Interviewer: The target is a bacterial DUF86 domain-containing protein: MRRDEAYLLDILLSARRALKHVEGLSWETFETDELMQDAVMRPLEIMGEAAGHISEDFREAHPNIPWHKIIGIRNQLIHEYFRINRKTVWDTIKNDLPNLIWMIEPLVPGE

The starting nanobody, numbered sequentially, is: QVQLVESGGGLVQPGRSLRLSCAASGYKKRKSSRAWYRQAPGKQRELVASILSDGFLYYADSVKGRFTISRDNGKNTVYLQMNSLKPEDTAVYYCNVANEDYWGQGTQVTVSS

This is the structural model for those sequences.
């Protein structure tokens, strides 16, 4: 349980970083902004890796969280396929991360 | 037990404003994080805006620049100021606490000529 909590914090913080990087951008701007595309990759890699370390028991206890999708973001970041995947990456950031943050935030211990 | 009461909805013309309120009471569980969701007919409930306990703000792209979430901790109340309303904003608006299954009855917002 304490290990899951550390990974939950990693998920929360990295998701917030990715969302903040794209704040105020349109898809059209993101699609051609290679610097911003690079900037979201590391937070998303951290998020997906941390989600992959969450215990099965914890994941089964919280089925409303889309674990498979979060873990699977790493596949969308594989460099050979990134050009095809960047709309999917964008949609994950814009459409899924806000709810993920809302769902994870109360599960992270502390203030 | 937690009770959430939304209010402030109504029928308004496009371009007008409404201010929604969500009063919270009966809390064993105190989180200052609040969110507004909305559900339009035939659509899934969507997150409109949220304010986390540390002040982190989120707004859906469809409302950014027009809606403002705020809270009054002294009244245990969260607000959604909705400016420049459009027909697409027509929905039942719900407030939510810390991703709990505590949903109020919602307040209807209808924007039409």
């Amino acid at each position: 349980m304490r290990r899951d909590e550390a990974y939950l914090l990693d998920i929360l913080l990295s998701a917030r970083r990715a969302l903040k990087h794209v704040e105020g951008l349109s898809w059209e701007t993101f699609e051609t902004d290679e610097l911003m595309q690079d900037a979201v990759m590391r937070p998303l890699e951290i998020m997906g890796e941390a989600a992959g370390h969450i215990s099965e028991d914890f994941r089964e206890a919280h089925p409303n969280i889309p674990w498979h999708k979060i873990i699977g973001i790493r596949n969308q970041l594989i460099h050979e396929y990134f050009r095809i995947n960047r709309k999917t990456v964008w949609d994950t950031i814009k459409n899924d991360l806000p709810n993920l943050i809302w769902m994870i935030e109360p599960l992270v211990p502390g203030e | 037990q937690v009770q959430l009461v939304e209010s402030g909805g109504g029928l308004v013309q496009p371009g007008r404003s409404l201010r929604l309120s969500c009063a919270a009471s009966g809390y064993k569980k105190r989180k200052s994080s609040r969110a507004w969701y909305r559900q339009a007919p035939g659509k899934q409930r969507e997150l409109v805006a949220s304010i986390l306990s540390d002040g982190f703000l989120y707004y859906a792209d469809s409302v950014k620049g027009r809606f403002t979430i705020s809270r009054d901790n002294g009244k245990n109340t969260v607000y959604l100021q909705m400016n420049s309303l459009k027909p697409e904003d027509t929905a039942v608006y719900y407030c939510n606490v810390a991703n709990e299954d505590y949903w109020g009855q919602g307040t209807q917002v209808t924007v039409s000529s």

Designer: Every structure here, and every gain, loss or tie, is a computational estimate rather than a measurement.

Interviewer: How would you describe the impact of mutating the binder's serine 33 to glutamate?

Designer: Strongly negative, by prediction. Ser33, in CDR1, rests against the target's Trp102 and hydrogen-bonds to its Glu105. The variant has no reliable pose, perhaps because a longer, acidic side chain crowds the site and repels Glu105.

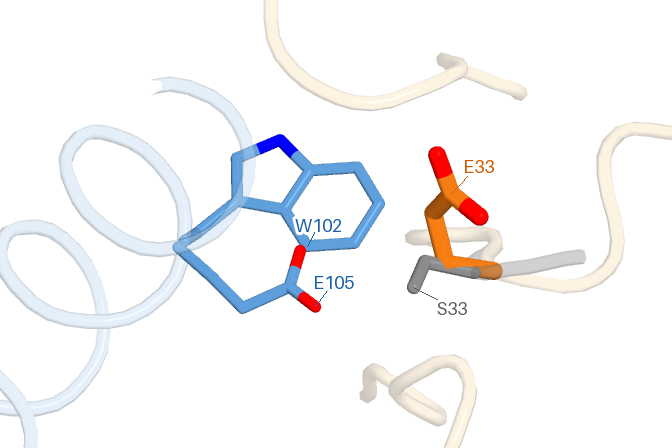
Serine 33 to glutamate beside target Trp102 and Glu105, with the old side chain gray, the new one orange and target residues blue. Throughout, dashed lines are the polar contacts of just the one model drawn; only those that persist from model to model count as bonds in the text.

Interviewer: Following asparagine 96 to tyrosine, how does the binder compare with the reference, our best design so far?

Designer: It is predicted to bind far worse. Asn96, in CDR3, both touches and hydrogen-bonds to the target's Trp102. With tyrosine the complex cannot be modelled confidently; the ring may not fit there.

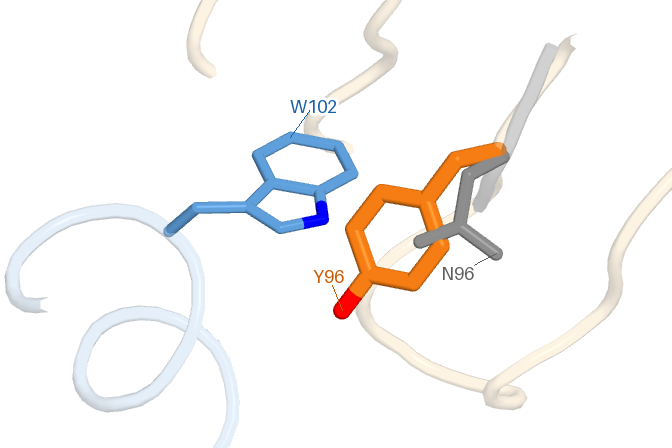
Asparagine 96 to tyrosine, overlaid on the earlier pose, beside target Trp102.

Interviewer: How does serine 53 to arginine stack up?

Designer: Far ahead in predicted binding, so it becomes the reference. Ser53, in CDR2, offered a hydrogen bond to the target's Glu105. Arg53 lies against that glutamate, forms a salt bridge with it and bonds to it through its own backbone. It also hydrogen-bonds to the target backbone at Glu105 and Val108. A long, positive side chain seems well suited to this acidic spot where a helix gives way to a loop.

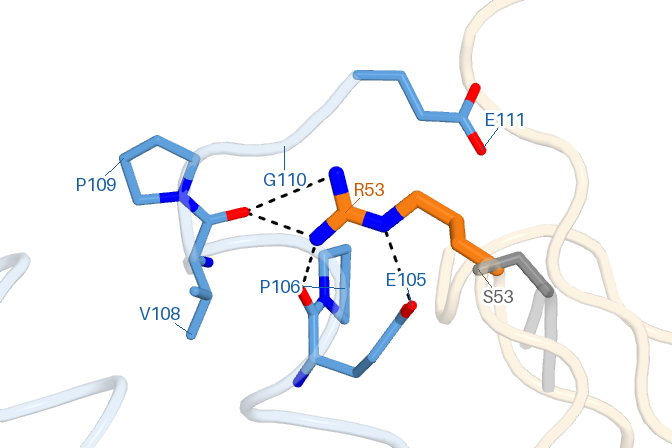
Serine 53 to arginine, with target Glu105, Val108 and neighbouring residues.

Interviewer: What does serine 33 to phenylalanine do to binding?

Designer: It most likely hurts badly. The ring contacts the target's Trp102 and Pro106, but the hydrogen bond to Glu105 goes. The binder's Arg53 also loses the bond from its backbone to Glu105, and Asn96 its packing against Trp102. Bulk here appears to unsettle the neighbours.

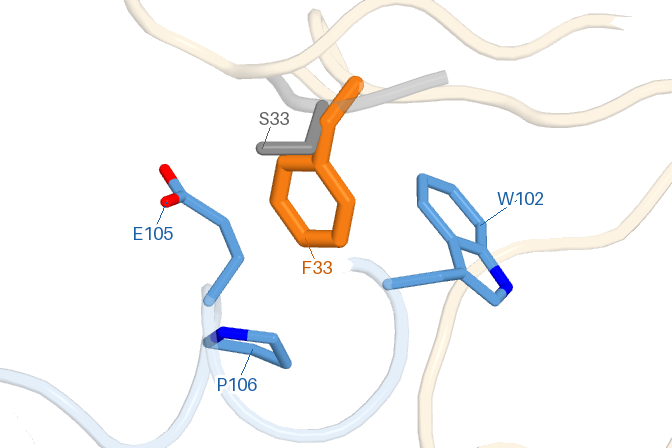
Serine 33 to phenylalanine, with target Trp102, Glu105 and Pro106.

Interviewer: After arginine 53 to histidine, how does the binder compare?

Designer: It is expected to bind much worse. Histidine keeps a hydrogen bond to the target's Glu105, but not the salt bridge or backbone bonds. It is shorter and mostly uncharged, which probably explains the loss.

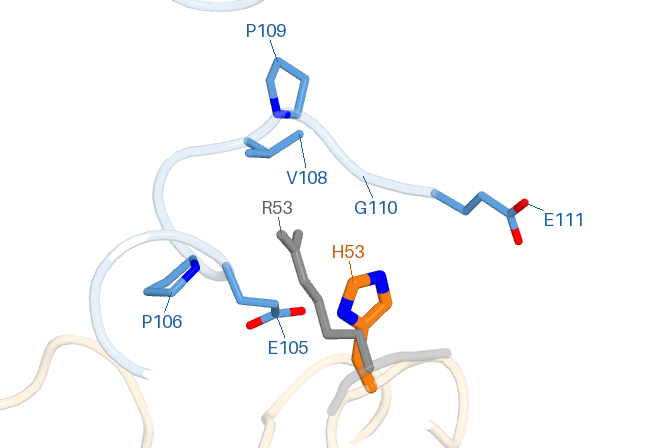
Arginine 53 to histidine, with target Glu105, Val108 and neighbouring residues.

Interviewer: Where does aspartate 54 to glutamine stand?

Designer: Far behind, by prediction. Asp54, in CDR2, forms a salt bridge with the target's Arg16. Glutamine is polar but neutral, so cannot supply that charge pairing, and no dependable pose emerges.

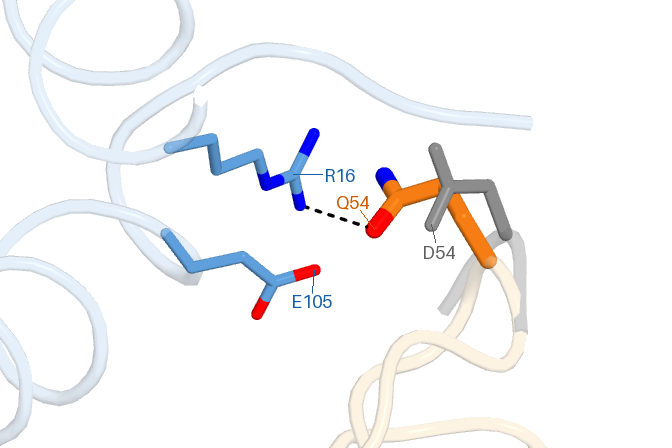
Aspartate 54 to glutamine, with target Arg16 and Glu105.

Interviewer: And the impact of phenylalanine 56 to glutamine?

Designer: Very negative, most likely. Phe56, also in CDR2, lies against the target's Arg16 and Lys20, whose long side chains offer hydrocarbon surface as well as charge. The variant's placement is uncertain, suggesting that a flexible amide is a poor substitute for the flat ring.

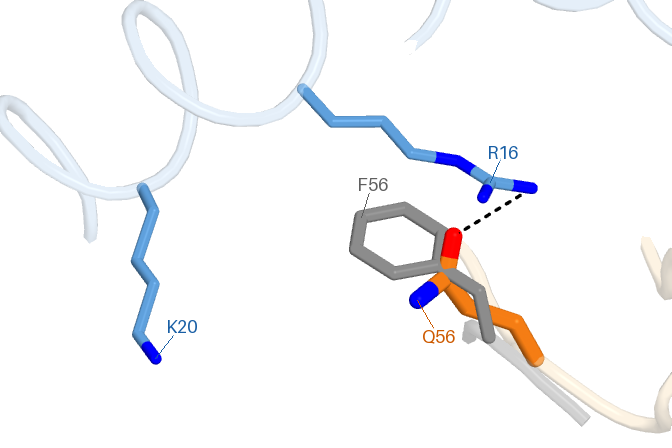
Phenylalanine 56 to glutamine, with target Arg16 and Lys20.

Interviewer: How does the binder fare with aspartate 54 to tyrosine?

Designer: Its predicted binding is far worse, with no trustworthy pose. An aromatic ring can stack against arginine, but here that apparently does not replace the salt bridge to the target's Arg16.

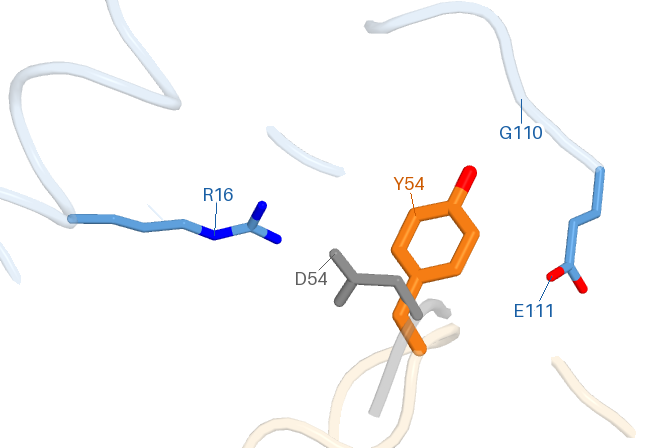
Aspartate 54 to tyrosine, with target Arg16, Gly110 and Glu111.

Interviewer: How does aspartate 54 to threonine measure up?

Designer: Far behind in the predictions, again without a convincing pose. Threonine is close to aspartate in size, so bulk is an unlikely explanation. All three replacements remove the negative charge facing the target's Arg16, which points to charge as the requirement.

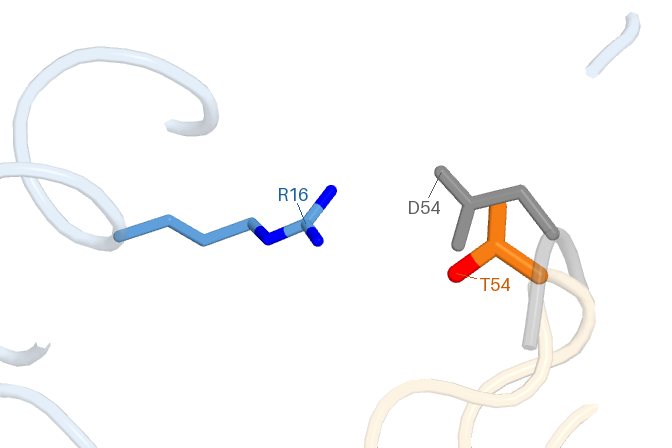
Aspartate 54 to threonine, with target Arg16.

Interviewer: What is the effect of alanine 98 to asparagine?

Designer: Positive, most likely, and it joins Arg53 in the reference. Ala98, in CDR3, only grazed the target's Trp102 and Pro106, whereas asparagine settles against Pro106. Meanwhile the binder's framework Tyr37 switches its hydrogen bond from the target's Asn99 to Trp102. Either change could contribute.

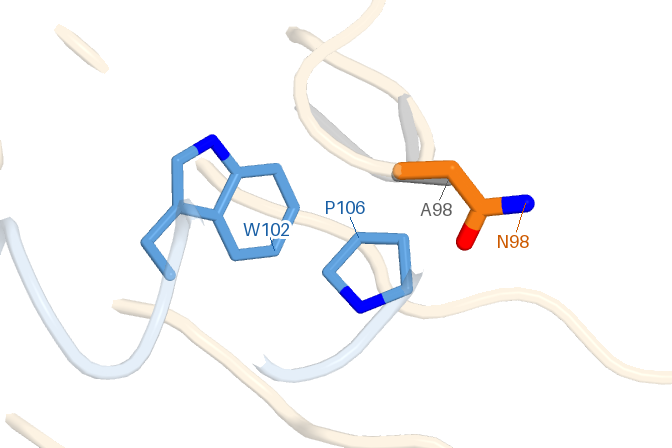
Alanine 98 to asparagine, with target Trp102 and Pro106.

Interviewer: Following arginine 53 to threonine, how does binding compare?

Designer: It is predicted to be worse. Like the original serine, threonine hydrogen-bonds to the target's Glu105, but it lacks arginine's salt bridge and its reach to Val108.

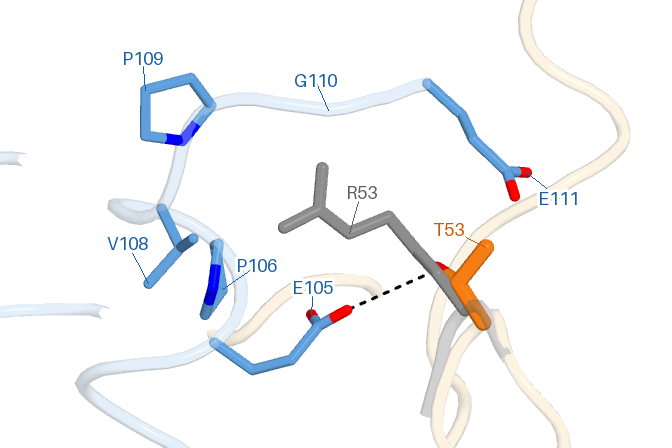
Arginine 53 to threonine, with target Glu105, Val108 and neighbouring residues.

Interviewer: Where does arginine 53 to isoleucine land?

Designer: Far behind in computed binding. Isoleucine merely brushes the target's Glu105, and its side chain can neither hydrogen-bond nor pair charges. This site seems to reward polar chemistry.

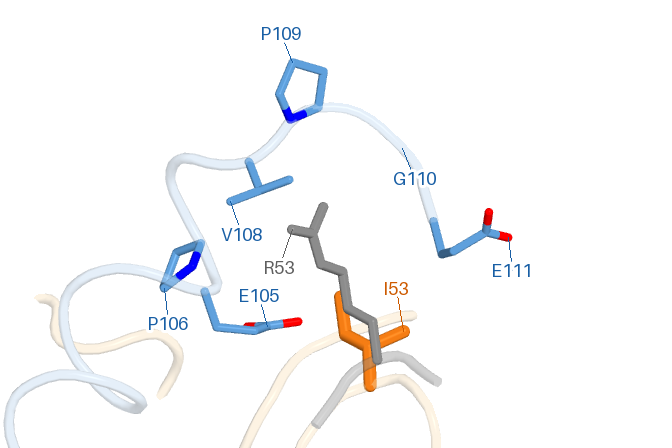
Arginine 53 to isoleucine, with target Glu105, Val108 and neighbouring residues.

Interviewer: How would you describe the impact of asparagine 98 to isoleucine?

Designer: Strongly negative, by prediction. Asn98 sat against the target's Pro106, which might seem a natural hydrophobic partner, yet isoleucine yields no credible pose. Its branched, nonpolar side chain may fit poorly in this loop.

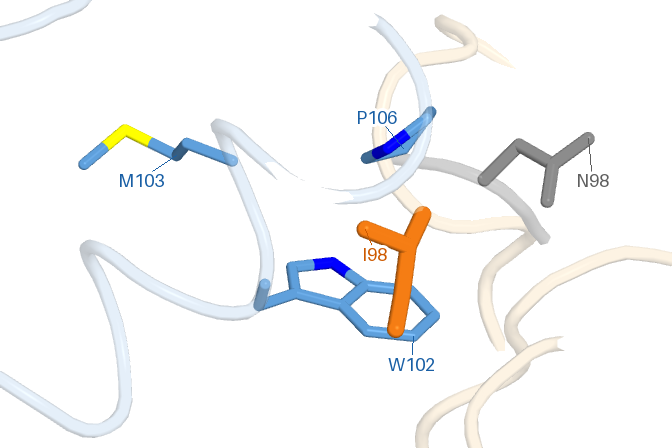
Asparagine 98 to isoleucine, overlaid on the earlier pose, with target Trp102, Met103 and Pro106.

Interviewer: With phenylalanine 56 to tyrosine, how does the binder compare?

Designer: It is expected to bind comparably, so the reference stays. Tyrosine keeps the contact with the target's Arg16 but drops Lys20, and the binder's Tyr58 loses its packing on target Leu19. Retaining an aromatic ring appears to be enough, with no evident benefit from the hydroxyl.

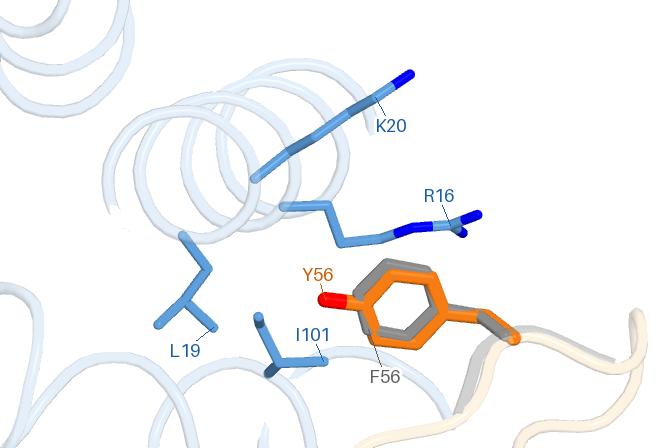
Phenylalanine 56 to tyrosine, with target Arg16, Leu19, Lys20 and Ile101.

Interviewer: How does asparagine 98 to leucine stack up?

Designer: Far behind in predicted binding. Leucine hardly reaches the target's Pro106, and the binder's own Asn99 loses contact with target Trp102 and Met103. Leucine resembles asparagine in shape, so polarity may help keep CDR3 seated, though the contacts do not show how.

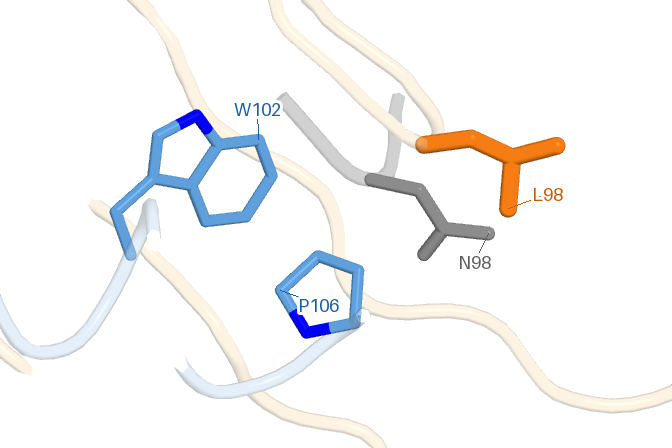
Asparagine 98 to leucine, with target Trp102 and Pro106.

Interviewer: What does phenylalanine 56 to tryptophan do to binding?

Designer: It most likely improves it, and this becomes the reference. Tryptophan keeps the target's Arg16 and trades Lys20 for Leu19 and Ile101. The larger ring system plausibly gains by covering that hydrophobic patch.

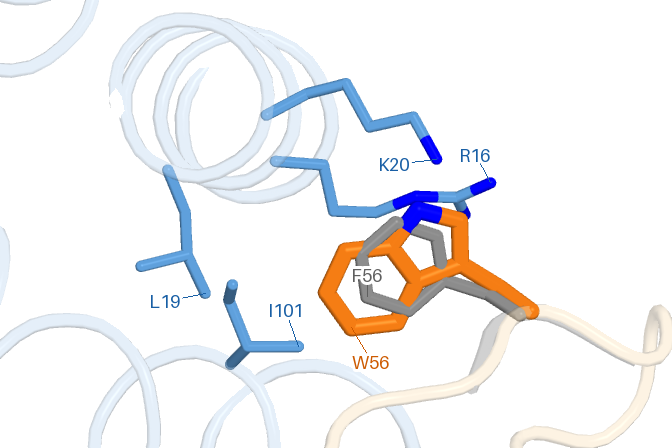
Phenylalanine 56 to tryptophan, with target Arg16, Leu19, Lys20 and Ile101.

Interviewer: Which design comes out best overall?

Designer: The one combining serine 53 to arginine, alanine 98 to asparagine and phenylalanine 56 to tryptophan. It is predicted to bind far better than the start, with a confidently modelled interface: QVQLVESGGGLVQPGRSLRLSCAASGYKKRKSSRAWYRQAPGKQRELVASILRDGWLYYADSVKGRFTISRDNGKNTVYLQMNSLKPEDTAVYYCNVNNEDYWGQGTQVTVSS

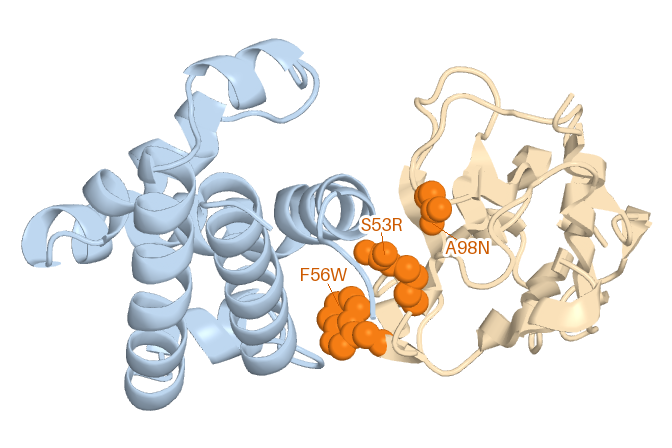
The final complex, with the target pale blue, the binder pale orange and the mutated side chains as orange spheres.

Interviewer: So what does this target want from a binder?

Designer: The predictions favor a close fit around the target's Trp102, supplied by binder Ser33, Ala35, Tyr37, Ser50, Leu52, Asn96 and Asn99. They also favor complementary charges: binder Arg53 for target Glu105 and the nearby backbone, and Asp54 for Arg16. The framework's Asp61 and Lys64 pair with target Lys94 and Glu23, though neither was varied. Binder position 56 does best with a large aromatic against Arg16, Leu19 and Ile101, and position 98 with asparagine against Pro106.

They argue against bulk or negative charge at 33, tyrosine at 96, shorter, uncharged residues at 53, losing the acid at 54, losing the ring at 56, and branched hydrophobic side chains at 98.